The target is a LAGLIDADG homing endonuclease domain-containing protein from a Candidatus Acetothermia bacterium.

Target sequence: MNGRFSRPGAAAPPDATVIWVETQDEALHFIDGVLMATDGLANVRRKYRVEKGRKLYKLYVSPQGVEDVLALLSRAARYVPIGEIRVEG

Starting nanobody, numbered sequentially along the chain: EVQLQASGGGFVQPGGSLRLSCAASGYSSYFPAVGWFRQAPGKEREFVSAIERDEGSTTYYADSVKGRFTISRDNSKNTVYLQMNSLRAEDTATYYCAPALIGINGIRPLVSDYWGQGTQVTVSS

Computed backbone of the complex, before any changes:
Amino acid sequence: MNGRFSRPGAAAPPDATVIWVETQDEALHFIDGVLMATDGLANVRRKYRVEKGRKLYKLYVSPQGVEDVLALLSRAARYVPIGEIRVEG
Amino acid sequence: EVQLQASGGGFVQPGGSLRLSCAASGYSSYFPAVGWFRQAPGKEREFVSAIERDEGSTTYYADSVKGRFTISRDNSKNTVYLQMNSLRAEDTATYYCAPALIGINGIRPLVSDYWGQGTQVTVSS
Repeated sequence: MNGRFSRPGAAAPPDATVIWVETQDEALHFIDGVLMATDGLANVRRKYRVEKGRKLYKLYVSPQGVEDVLALLSRAARYVPIGEIRVEG
Repeated sequence: EVQLQASGGGFVQPGGSLRLSCAASGYSSYFPAVGWFRQAPGKEREFVSAIERDEGSTTYYADSVKGRFTISRDNSKNTVYLQMNSLRAEDTATYYCAPALIGINGIRPLVSDYWGQGTQVTVSS
């Protein structure tokens, strides 16, 4: 509940948890829209890294919000392609 | 951090039965599905079965276990069970339970590096 991120222009909080999500640009727009509707649960970065031809996008997530974001991604996977999800602690 | 712990493995003869349990430690109500996965030595981890938390408790099975395994849930104990009947030698593996992602591209562990302790199932004469 506590620890929601500020929207654009803000640096990630020092304690943010990083989640990498394998997905596509179009799916990322959907995911970002859902996250914005949850009023700052996480901050989606447009930056991605490539692993074996797969794009992984970075999310900054409050430590207390990790489970909520994972549940949201799990539900979003019913509508958009979501592949690998990694939680960096 | 929340962990799902698998238990109930053992040694059993072909044709025998075992029931595995998956209990949450530090349980979170936000995981929409729980899945069972298994890994035999020298092989990649593979999907076995999954169950949704939502109304209806929709169940999913890999083709190799349909008709032999039954997944179920006891919400009062926050525990998911896998009843394994008619066991075969090829069912020998370490079994893991984990939150599951049920998506348009298939079923996998929700987090790729998620792990808890597995439970060993050995089917041998």

All structures and binding outcomes here are predicted from models of the complex, not measured.

The starting nanobody is the first template, and its CDR3 residue Ala100 grazes the target's Ser74. What does A100H do?

Result: The mutant is a poorer predicted binder. His100 finds no lasting partner, and the binder shifts, breaking the salt bridge from its Glu52 to target Arg78. The ring may be too bulky for the original pose.

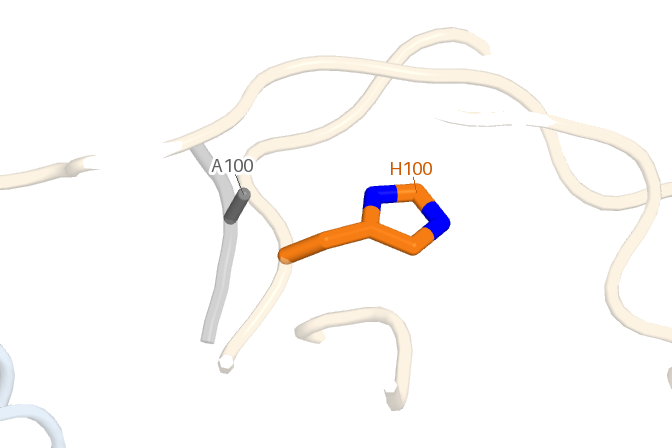
A100H, with the old side chain gray and the new one orange; target residues, otherwise blue, are too distant to appear. Only one of the repeated predictions is pictured each time, with dashes for its possible hydrogen bonds; a bond that most other predictions lack is treated as absent in the text.

Binder Tyr30 in CDR1 rests against target Glu67, while Gly103 in CDR3 brushes target Ala77 and Arg78. How do Y30W and G103F fare together?

Result: The pair is expected to reduce affinity greatly. No reliable pose emerges, so contacts cannot show which enlargement is responsible.

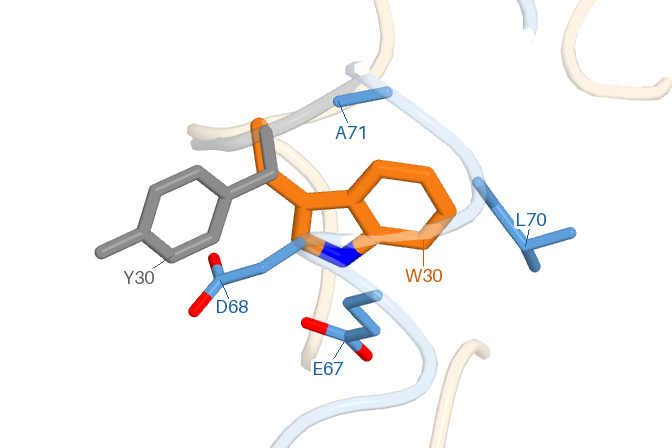
Y30W overlaid on the template's pose, near target Glu67, Asp68, Leu70 and Ala71.

Ser28 in CDR1 only just reaches target Glu67. What follows from S28Y?

Result: Predicted affinity is essentially unchanged, and the template keeps serine. The tyrosine makes no stable contact, suggesting a peripheral position.

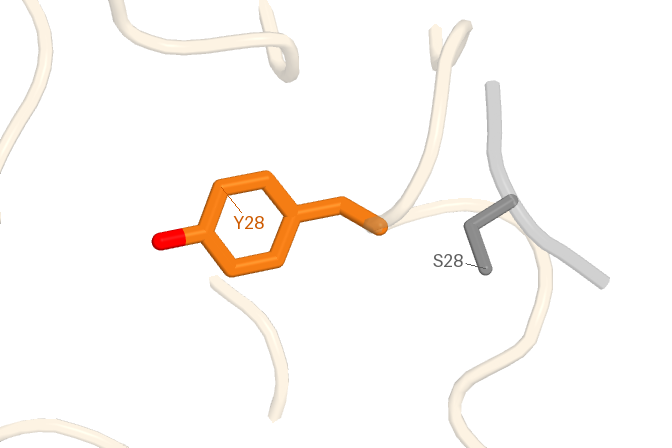
S28Y, with the template overlaid on the mutant's pose.

In CDR3, Leu101 lies against target Ala77, and Arg108 hydrogen-bonds to the backbone of target Ile82 and Gly83. What happens with L101S plus R108Q?

Result: This is a poorer predicted binder, with no dependable pose. Lost hydrophobic bulk or lost hydrogen bonds could each be the cause.

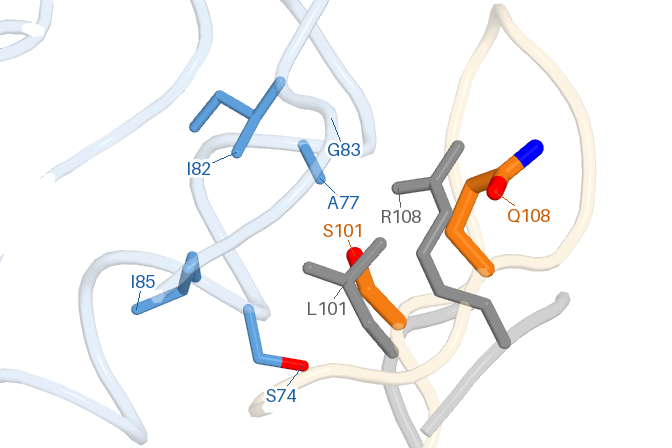
L101S and R108Q with target Ser74, Ala77, Ile82, Gly83 and Ile85.

Binder Ile102 meets target Arg78 through packing and a backbone hydrogen bond. Does I102L matter?

Result: Predicted binding stays level, and isoleucine remains. Leucine loses the hydrogen bond but still leans on Arg78, which apparently suffices.

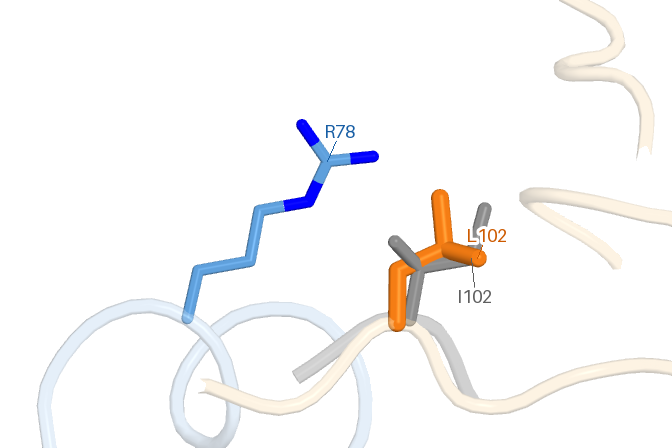
I102L beside target Arg78.

Asp113 in CDR3 lightly touches target Arg86. What is the effect of D113N?

Result: The mutation is expected to enhance affinity and enters the template. Asn113 sits against Arg86 and hydrogen-bonds to the backbone of target Val87, although binder Arg108 and Ser112 each lose a hydrogen bond. Unlike aspartate, asparagine's side chain can donate a hydrogen bond, which may suit this strand.

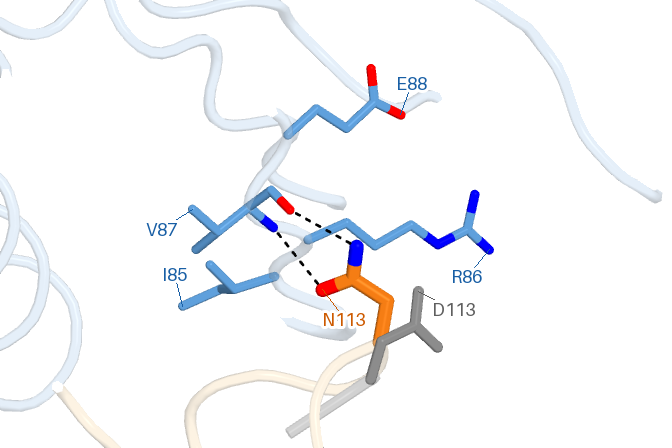
D113N with target Ile85 through Glu88.

Binder Ile104 shares a backbone-to-backbone hydrogen bond with target Ala77 and contacts Arg78, Val80 and Pro81. How does I104P compare?

Result: Reduced affinity is expected. Pro104 holds no steady contact, and binder Ile102 lets go of Arg78. Proline lacks an amide hydrogen and restricts the backbone, probably disrupting both the bond and the loop's shape.

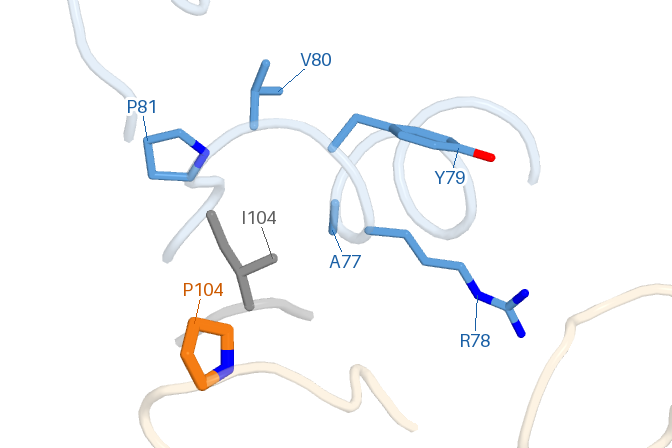
I104P with target Ala77 through Pro81.

The template's Asn113 engages target Arg86 and Val87. What does N113P bring?

Result: The mutant is a far poorer predicted binder. Pro113 merely skims target Val87 and Gly89, and binder Phe31, Leu110 and Ser112 lose packing. Proline cannot replace the asparagine's hydrogen bond and may distort the neighboring chain.

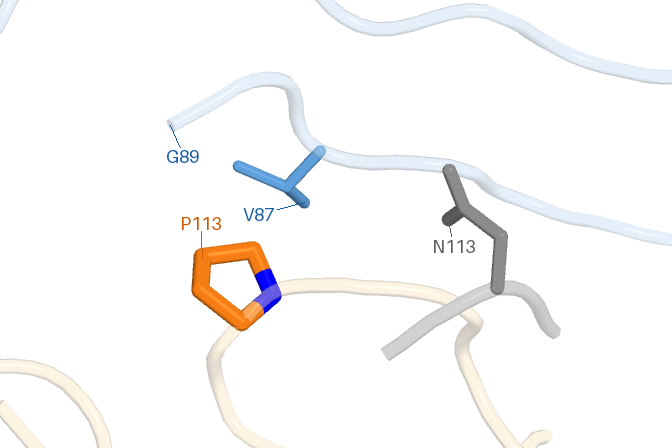
N113P near target Val87 and Gly89, with the template overlaid on the mutant's pose.

Binder Leu101 contacts Ala77 on the target's helix. What happens with L101M?

Result: A better predicted binder emerges and becomes the template. Met101 keeps Ala77 and adds target Ser74, Ile82 and Ile85. Its flexible, unbranched side chain seems to fit between helix and strand better than leucine's.

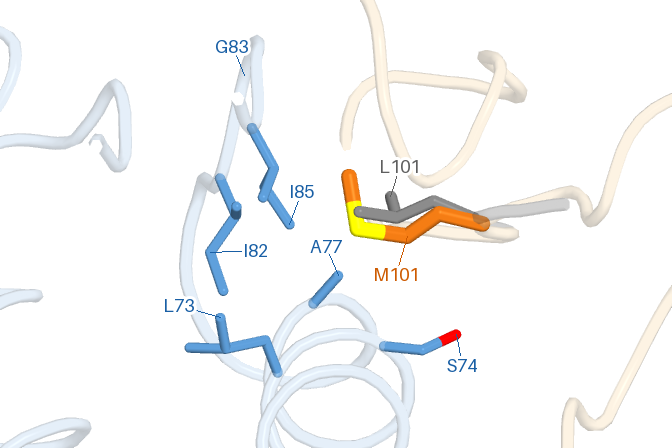
L101M among target Leu73, Ser74, Ala77, Ile82 and Ile85.

Pro32 in CDR1 lies on target Ser74, and Asn105 in CDR3 grazes target Pro81. How do P32D and N105W perform together?

Result: They are expected to enhance affinity, and both join the template. Asp32 only brushes target Arg75, whereas Trp105 spreads across target Glu22, Gln24, Pro81, Ile82 and Gly83. The broad ring offers a plausible explanation, but neither mutation is tested alone.

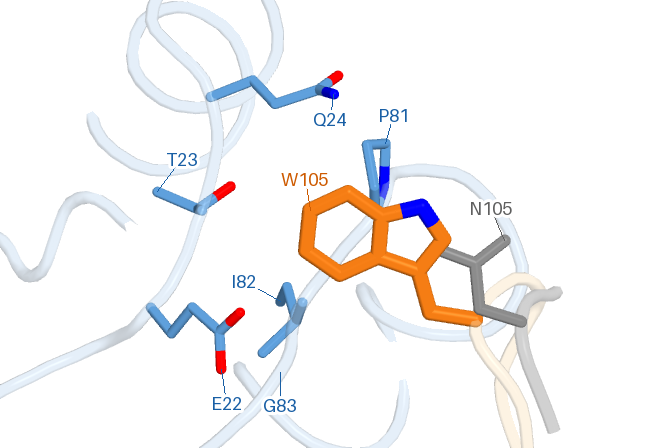
N105W with target Glu22 through Gln24 and Pro81 through Gly83.

Binder Ile104 bonds to target Ala77 and touches Arg78, Val80 and Pro81; binder Ser112 touches target Glu84 and bonds to the Ile85 backbone through its own backbone and hydroxyl. What comes of I104L with S112Y?

Result: The combination is expected to reduce affinity. Both backbone-to-backbone bonds survive, and Leu104 trades Pro81 for Tyr79. Tyr112 gives up serine's side-chain bond, while binder Asn113 and Tyr114 lose their bonds to target Val87. Crowding along the strand is plausible, though leucine may contribute.

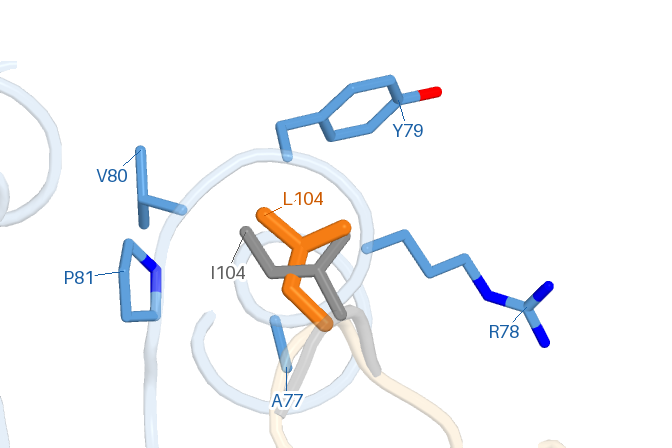
I104L with target Ala77 through Pro81.

Binder Tyr114 rests on target Val87 and hydrogen-bonds to its backbone. What does Y114M do?

Result: Little changes in predicted affinity, and tyrosine stays. Met114 scarcely reaches Val87, so the tyrosine's contacts appear dispensable.

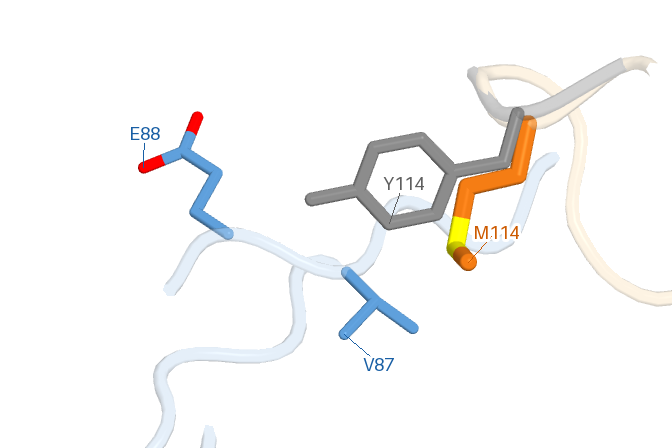
Y114M beside target Val87 and Glu88.

Binder Ile104 covers the end of the target's helix around Arg78, and binder Arg108 lies against target Gly83. How does I104Y with R108T fare?

Result: A large reduction in affinity is expected. Tyr104 keeps the bond to target Ala77 but leaves Arg78, Thr108 hardly reaches Gly83, and binder Tyr114 releases target Val87. Either mutation, or both, could be responsible.

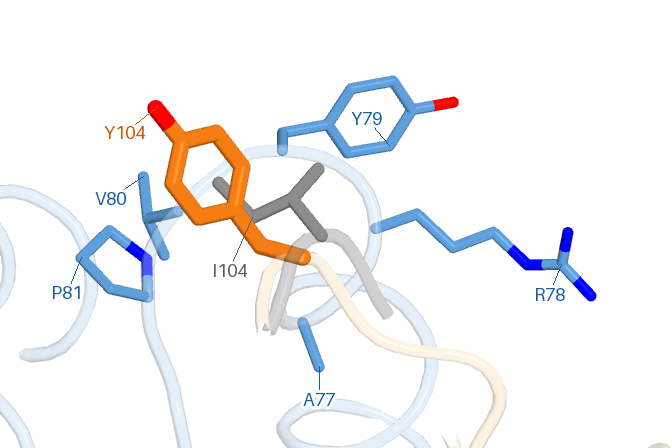
I104Y with target Ala77 through Pro81.

Glu52 in CDR2 forms a salt bridge with target Arg78, which binder Ile104 also touches. What follows from E52R plus I104T?

Result: The mutant is a comparable predicted binder and is not adopted. Arg52 puts positive charge near Arg78, but binder Asp32 takes over the salt bridge, perhaps compensating. Thr104 keeps the bond to target Ala77, contacts Tyr79 and hydrogen-bonds to the Val80 backbone.

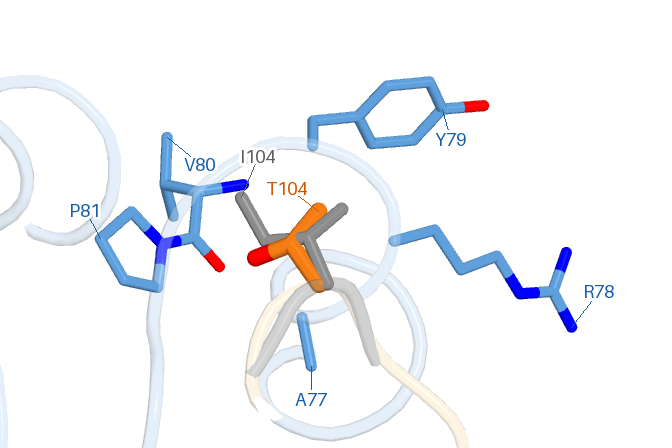
I104T in the double mutant, with target Ala77 through Pro81.

What does I104T do alone, replacing the side chain that touches target Arg78, Val80 and Pro81?

Result: Expected affinity holds steady, and the template stands. Thr104 makes the same contacts as in the double mutant, its added hydrogen bond possibly offsetting lost packing. The comparison implies that E52R is roughly neutral there too.

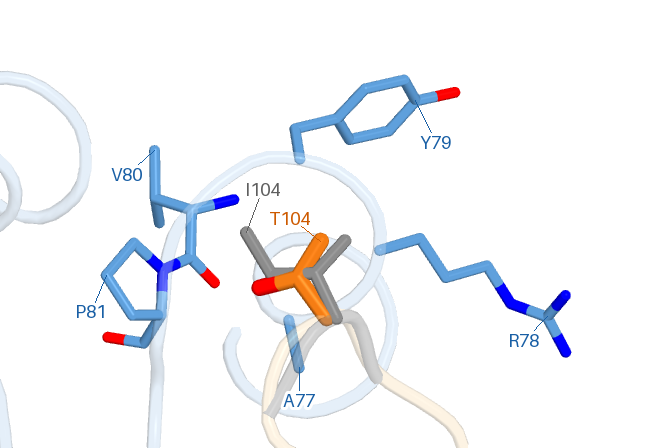
I104T alone, with target Ala77 through Pro81.

Binder Val111 nestles against target Leu70 and Val87. What is the effect of V111S?

Result: Serine gives a poorer predicted binder. It only grazes target Ile85 and Val87, and binder Asn113 and Tyr114 lose contacts. A small polar side chain probably cannot cover this hydrophobic patch.

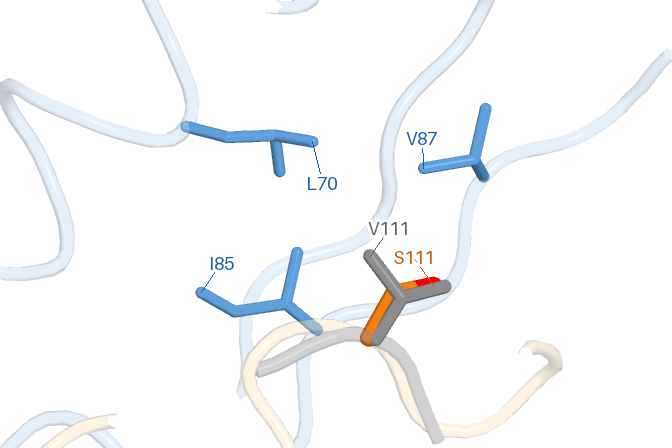
V111S with target Leu70, Ile85 and Val87.

Binder Met101 contacts target Ser74, Ala77, Ile82 and Ile85, while binder Ser112 pairs with Ile85. What happens with M101F and S112Y?

Result: This mutant is a much poorer predicted binder. Phe101 keeps methionine's partners, but Tyr112 moves to target Val87, binder Pro109 takes over the Ile85 pairing, and binder Val111 leaves target Leu70. The loop appears to slip along the strand. S112Y occurs in both this and an earlier poorer mutant, making it suspect, but it is never isolated.

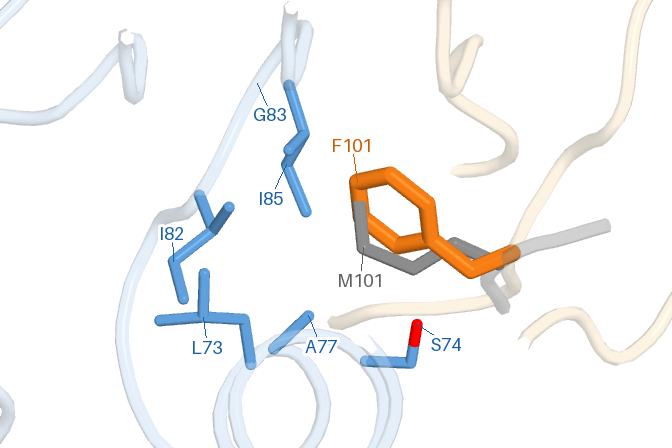
M101F among target Leu73, Ser74, Ala77, Ile82 and Ile85.

The best design carries P32D, L101M, N105W and D113N. It is a far better predicted binder than the starting nanobody, with a confidently modeled interface.

Final sequence: EVQLQASGGGFVQPGGSLRLSCAASGYSSYFDAVGWFRQAPGKEREFVSAIERDEGSTTYYADSVKGRFTISRDNSKNTVYLQMNSLRAEDTATYYCAPAMIGIWGIRPLVSNYWGQGTQVTVSS

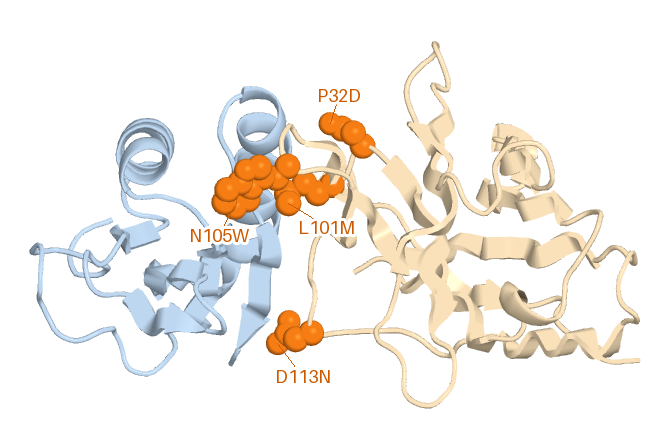
The final complex, with the target pale blue, the binder pale orange and mutated side chains as orange spheres.

The predictions favor a binder whose CDR3 spans the target's helix and adjacent strand, anchored by backbone hydrogen bonds from position 104 to target Ala77 and from Ser112 to target Ile85. On the binder, they favor flexible, hydrophobic methionine at 101, nonpolar valine at 111 and a hydrogen-bonding amide at 113. Tryptophan at 105, in company with Asp32, extends the interface toward target Glu22 and Gln24. Binder position 104 accepts isoleucine or threonine, and positions 28, 52, 102 and 114 tolerate the substitutions tried.

The models disfavor proline at binder positions 104 and 113, histidine at 100 and serine at 111. Paired mutations also suggest, less firmly, keeping Arg108, keeping position 112 small, and avoiding added bulk at 30 and 103 together.